# A minibinder against a Nocardioides SigE family sigma factor

An arginine flanked by a tyrosine and a leucine marks the binding site on this target, a SigE family RNA polymerase sigma factor from Nocardioides. The first two helices of a 64-residue minibinder sit around it, while helix 4 lies along a neighbouring, largely hydrophobic surface.

Target sequence: MTTRRDQEFEEFVLAAWPRLRRAAYLLAHDSHDAEDLVQTALTRSYARWSAVRKEGAYSYVHRALVNAYIDTTRRRRPVPVEHVPERATDDDDTFEDRSELVDLLARLTPRERSIIVYRYYLDTPEKEVAERLGVAPGTVRSTASRALARVRADQERNPR

Starting design: MSLLDRLLSLSDDEFDALHDPRARRDFAESPAPAAGPGAYERWRRRRVRREVRAIVAAVRGVPP

Predicted complex (target, then binder):
Amino acid sequence: MTTRRDQEFEEFVLAAWPRLRRAAYLLAHDSHDAEDLVQTALTRSYARWSAVRKEGAYSYVHRALVNAYIDTTRRRRPVPVEHVPERATDDDDTFEDRSELVDLLARLTPRERSIIVYRYYLDTPEKEVAERLGVAPGTVRSTASRALARVRADQERNPR
Amino acid sequence: MSLLDRLLSLSDDEFDALHDPRARRDFAESPAPAAGPGAYERWRRRRVRREVRAIVAAVRGVPP
Repeated sequence: MTTRRDQEFEEFVLAAWPRLRRAAYLLAHDSHDAEDLVQTALTRSYARWSAVRKEGAYSYVHRALVNAYIDTTRRRRPVPVEHVPERATDDDDTFEDRSELVDLLARLTPRERSIIVYRYYLDTPEKEVAERLGVAPGTVRSTASRALARVRADQERNPR
Repeated sequence: MSLLDRLLSLSDDEFDALHDPRARRDFAESPAPAAGPGAYERWRRRRVRREVRAIVAAVRGVPP
């Protein structure tokens, strides 16, 4: 059967799953890619589970999720952050699900998504986000501001 | 209202209906809907448990 360590990990993941999956979708903007991110984050988190303090486990796993996303952008090679191509999904633009949330996510770049998850979902200070993303803190601030302004402008155009 | 507030307001049922129709279809085709309120979340928890155990087995280097 499972060990106590494995049971604790399973119980943690069952409790964390809904928010973890939402964060992954925010980053990947695609169900299949989001599942891959979650699987990678959980795989890495389990590998280090014995060293993770219980009180910090939620933050640790969510940081592993964002780091997994960043790693996918780094496989090709480092590029200037302001010039990273936006590829939220494959060439398949035929999403069956339509909602206000999906429309809002589609307007964010991968960089904007990473910054929003770190800043507002994980409450991570701008300086730390800048270090994790390899950009200046001013870039984190300006990118977050532009992302939120686009969301606000879109809601004003379509207030339904 | 912030983007995060909008993300946090959805139930798992609502999120899956919009963003993971495969899970909703699998639930609907199973016997689980007959269990009434909360059936989807209990069914989803069992699926997540299976996936977690597969991850553990893979990291430990054992067959699932």

Structures and mutation effects alike come from computational prediction, not measurement. Each step mutates the working design, meaning the best one so far.

## The arginine site and helix 4

Step 1, R6N+S11W+V59T, gives a poorer predicted binder. Binder S11 only grazes target R22, whereas tryptophan lies against R22, Y25, L26 and their neighbours. The binder shifts, perhaps to fit the ring, and its L10 backbone loses a hydrogen bond to target R22. On helix 4, T59 keeps target Y46 but leaves T43 and A47. Binder position 6 has little contact either way.

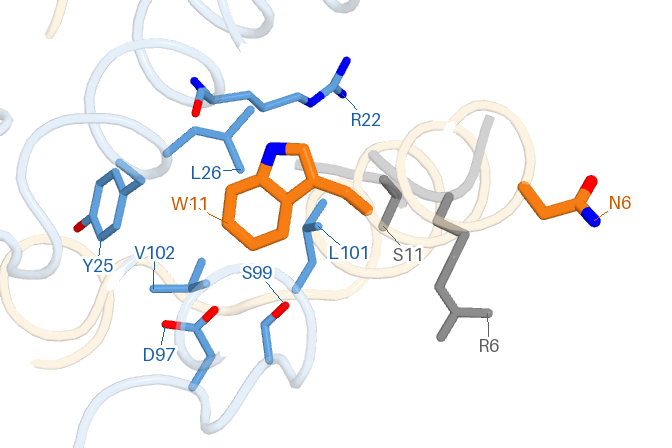
S11W and R6N near target R22, Y25 and L26, with the old binder laid onto the new pose; old side chains are gray, new ones orange and target residues blue. Dashes in these pictures mark polar contacts in a single prediction; a bond that most other predictions lack is treated as absent in the text.

Step 2, R44L+V56I, leaves predicted binding about the same. L44 removes a positive charge near target R21, and I56 meets target D6, F9 and Y46 just as valine does. Neither mutation is kept.

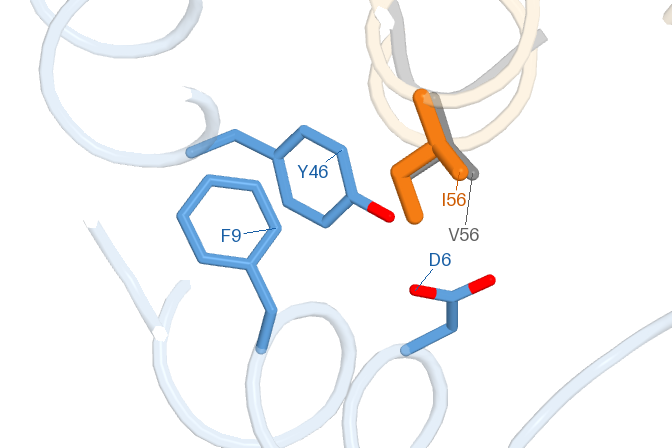
V56I beside target D6, F9 and Y46.

Step 3, L4Y+L18N+V48F, produces a far poorer predicted binder. Beforehand, L4 rests on target Y120, L18 on target S99, and V48 on target L14 and W17. Phenylalanine might crowd that last pair, but the variant cannot be placed reliably, so the cause is unknown.

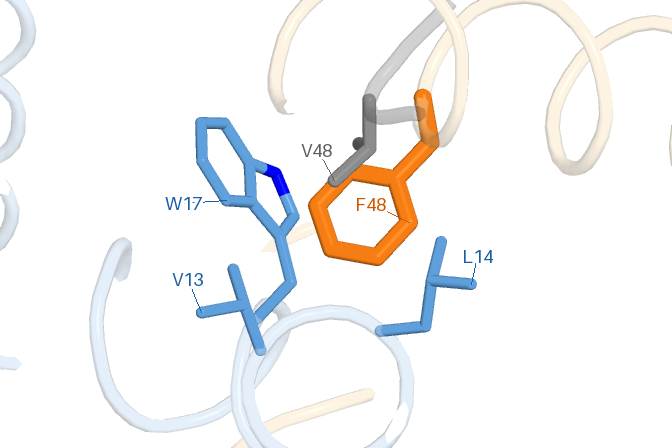
V48F laid onto the earlier pose, near target V13, L14 and W17.

With D12N+L18R+R60K, step 4 yields a better predicted binder, which becomes the working design. N12 hydrogen-bonds to target R22 in place of a salt bridge, and R18 gives up leucine's contact with target S99. K60 keeps the salt bridge to target D6 and trades Y46 for a hydrogen bond to the target's M1 backbone. Binder L8 also reaches target R22. No single mutation can be credited.

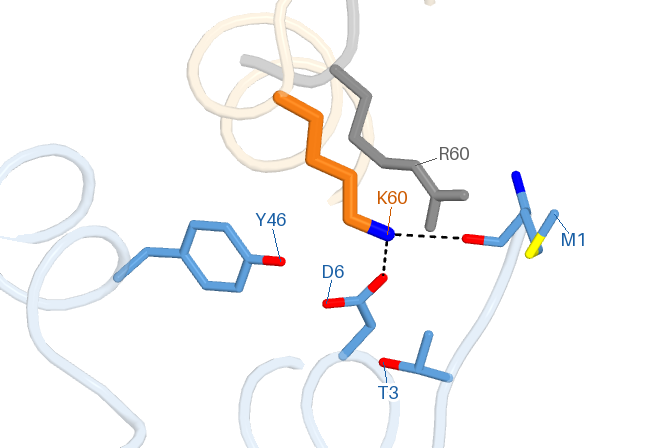
R60K among target M1, T3, D6 and Y46.

Step 5, V52A+V56I, makes a comparable predicted binder and is not kept. The smaller A52 leaves target F9 but still touches E10 and V13, while I56 retains valine's partners. Binder R49 loses its salt bridge to target E10, suggesting that this pair is dispensable here.

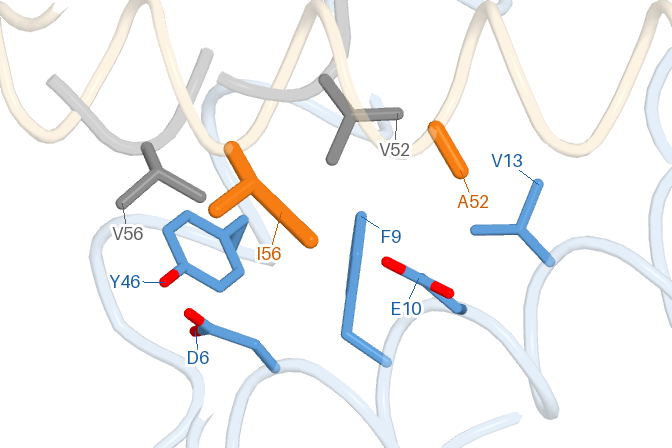
V56I and V52A against target F9, E10, V13 and Y46.

The variant in step 6, D5S+E51R, is a poorer predicted binder. Position 5 stays off the target. Where E51 brushes target Q39, R51 lies against target W17 and pairs with E35. These contacts look favorable and do not explain the decline, although binder L8 does lose target R22.

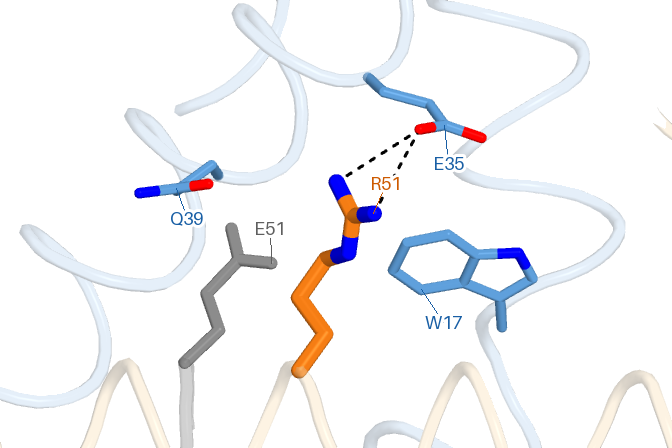
E51R near target W17, E35 and Q39.

## Helix 1 and the surface around target L26

Step 7, L7Y+D20A, gives a better predicted binder. L7 touches only target L26, whereas tyrosine spans target R22, L26, S99, L101 and V102 and hydrogen-bonds to the R22 backbone. A ring with a polar tip plausibly suits this mixed surface. A20 gives up a salt bridge to target R21 but removes a negative charge near target E35. Both mutations join the working design.

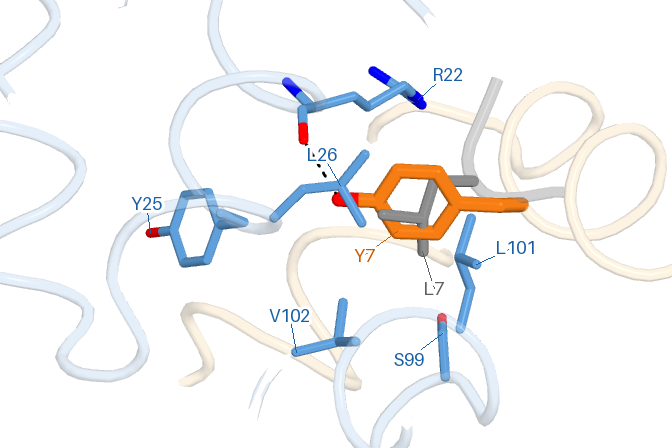
L7Y among target R22, L26, S99, L101 and V102, with the old binder laid onto the new pose.

In step 8, L3I+L4Q+V56A makes a much poorer predicted binder. I3 exchanges target E100 for L101, and polar Q4 leaves target L101 and Y121 for Y120. A56 still reaches target Y46, but not D6 or F9. Thinner hydrophobic packing on either helix could be responsible.

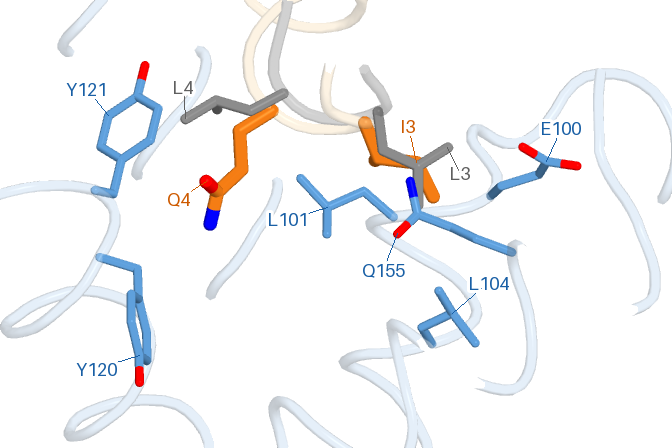
L3I and L4Q near target E100, L101, Y120 and Y121.

## Helix 2 and the flanks of helix 4

Step 9, H19V+R49H+I55T, also gives a far poorer predicted binder. H19 touches target Y25, R98 and V102 and hydrogen-bonds to S99; valine keeps only Y25. H49 loses the salt bridge to target E10, while T55 retains target L42 and T43 and hydrogen-bonds to Q39. Since step 5 tolerates losing that salt bridge, suspicion leans toward the other changes.

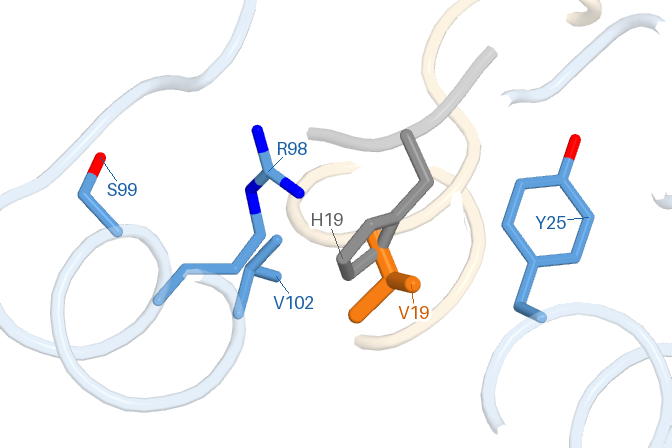
H19V beside target Y25, R98, S99 and V102.

After F15L+A20E+P21S in step 10, the design is a much poorer predicted binder. F15 lies across target R21, R22 and Y25, but leucine meets target Y121 in a shifted pose, and binder Y7 loses its hydrogen bond. Neither E20 nor S21 makes lasting contact. The missing ring may matter, as may the flexibility gained by removing proline.

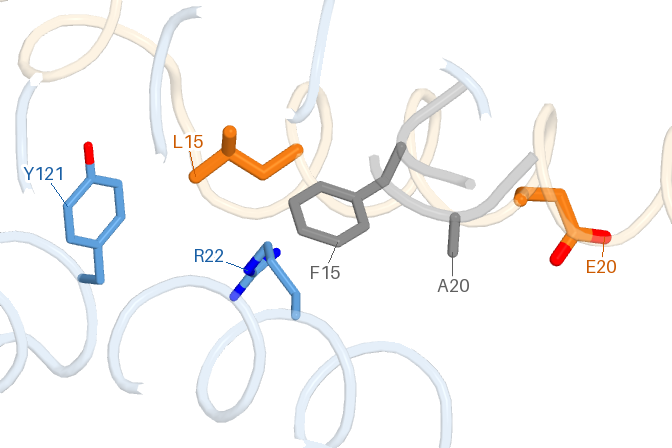
F15L and A20E with target R22 and Y121, the old binder overlaid on the new pose.

Step 11, R45V+R53H+V56L, results in a far poorer predicted binder. V45 only skims target L14, which arginine covers, and H53 replaces a salt bridge to target E10 with a hydrogen bond and packing. L56 keeps valine's partners. The lost charge pair is one plausible cause.

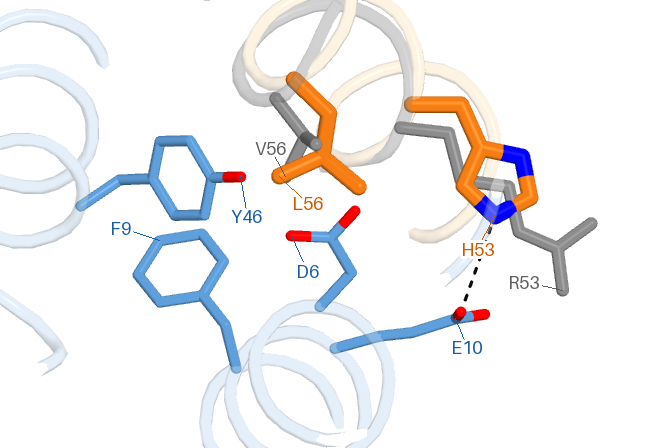
V56L and R53H against target D6, F9, E10 and Y46.

E51L+V56I, in step 12, is a poorer predicted binder. L51 gains contact with target W17 and Q39, while binder I55 loses Q39. I56 keeps the same partners and appears in two neutral steps, so replacing E51 is the likelier cause, consistent with step 6.

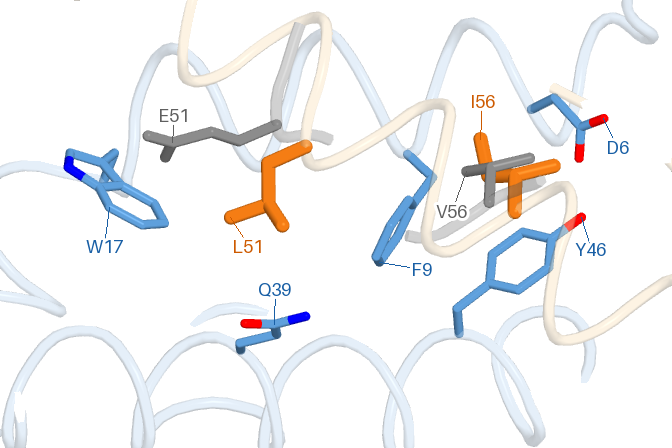
V56I and E51L with target F9, W17, Q39 and Y46.

Step 13, S2T+H19Y, changes predicted binding little and is not kept. Position 2 remains off the interface. Y19 retains target Y25 and V102 and hydrogen-bonds to E100 instead of S99. Together with step 9, this suggests that a polar ring suits the position.

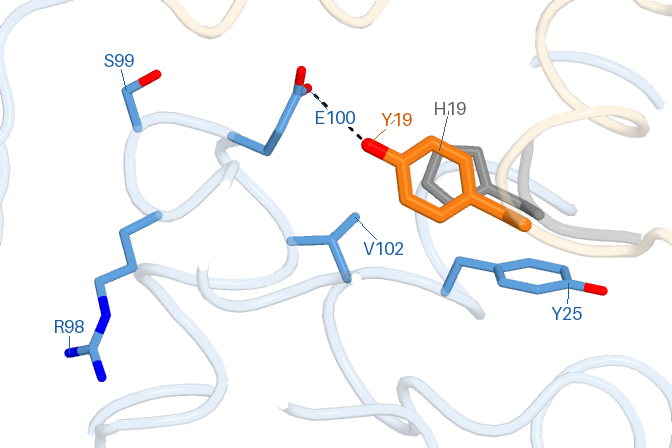
H19Y near target Y25, S99, E100 and V102.

## The turn between helices 1 and 2 and its neighbours

Step 14, L10F+A17S+R53M, gives a much poorer predicted binder. The pose moves, and binder positions 7 and 10 both lose their hydrogen bonds to target R22. S17 drops a faint contact with target F95. Uncharged M53 cannot form the salt bridge to target E10, echoing step 11.

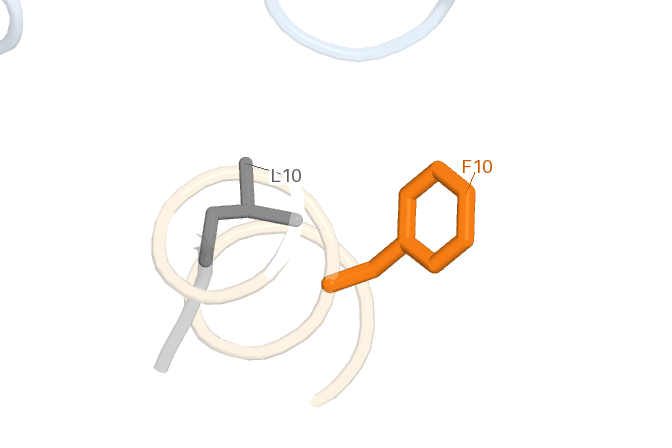
L10F with the old binder laid onto the new pose and no target residue near enough to draw.

In step 15, F15E+A20S is a far poorer predicted binder. No reliable pose emerges. Position 20 has only glancing contacts beforehand, so losing the F15 ring is the likelier cause. Glutamate appears to be no substitute, even beside target R21 and R22.

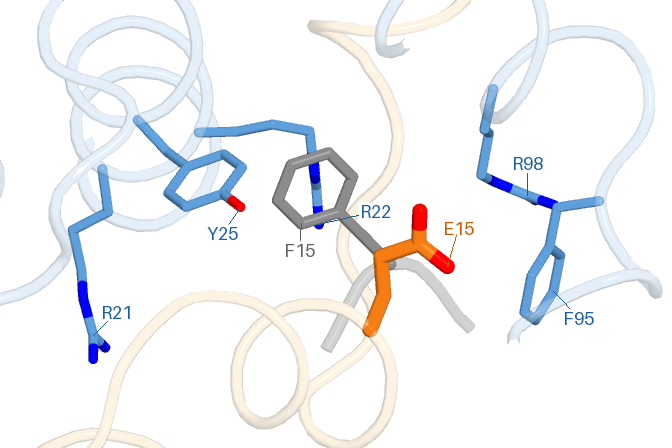
F15E beside target R21, R22 and Y25.

Step 16, Y7I+S11Q+N12Q, makes a much poorer predicted binder. Of tyrosine's partners, I7 keeps only target L101. Q11 preserves a backbone hydrogen bond to target R22, but the longer Q12 loses asparagine's bond to that arginine and its contact with target W17. A looser hold around target R22 probably contributes.

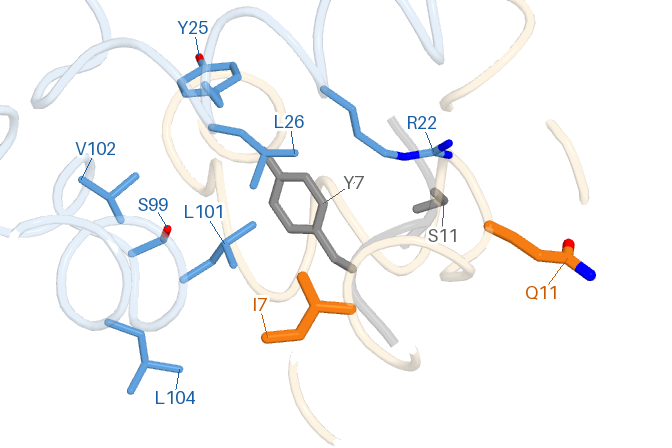
Y7I and S11Q near target R22, Y25, L26 and L101.

## The whole interface

The best design carries L7Y+D12N+L18R+D20A+R60K, from steps 4 and 7. It is a far better predicted binder than the start, with a confidently modelled interface.

Final design: MSLLDRYLSLSNDEFDARHAPRARRDFAESPAPAAGPGAYERWRRRRVRREVRAIVAAVKGVPP

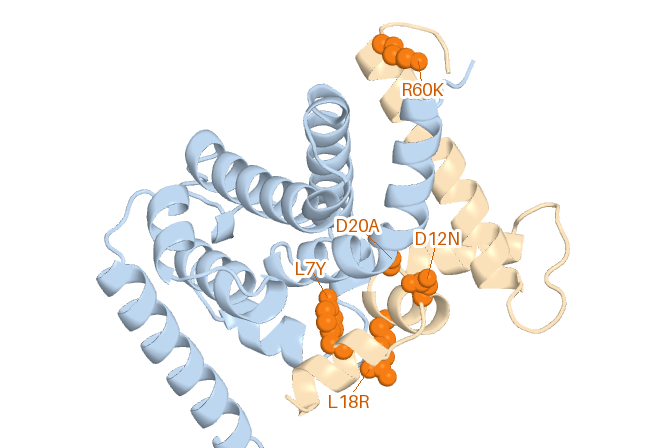
The final complex, with the target pale blue, the binder pale orange and side chains that differ from the start as orange spheres.

Because mutations come in groups, preferences at single positions are inferences. Around target R22, Y25 and L26, the predictions favor aromatic rings: tyrosine at binder position 7, phenylalanine at 15, and histidine or tyrosine at 19. Binder N12 and the backbone at 10 and 11 supply hydrogen bonds to the arginine, while leucines at 4 and 8 cover target Y121.

Along helix 4, they favor aliphatic side chains at 48, 52, 55, 56 and 59, with valine or isoleucine at 56, and positive charges at 53 and 60 facing target E10 and D6. They disfavor variants that remove the rings or R53, put bulky aromatics at 11 or 48, or replace E51 with arginine or leucine, even where new contacts form.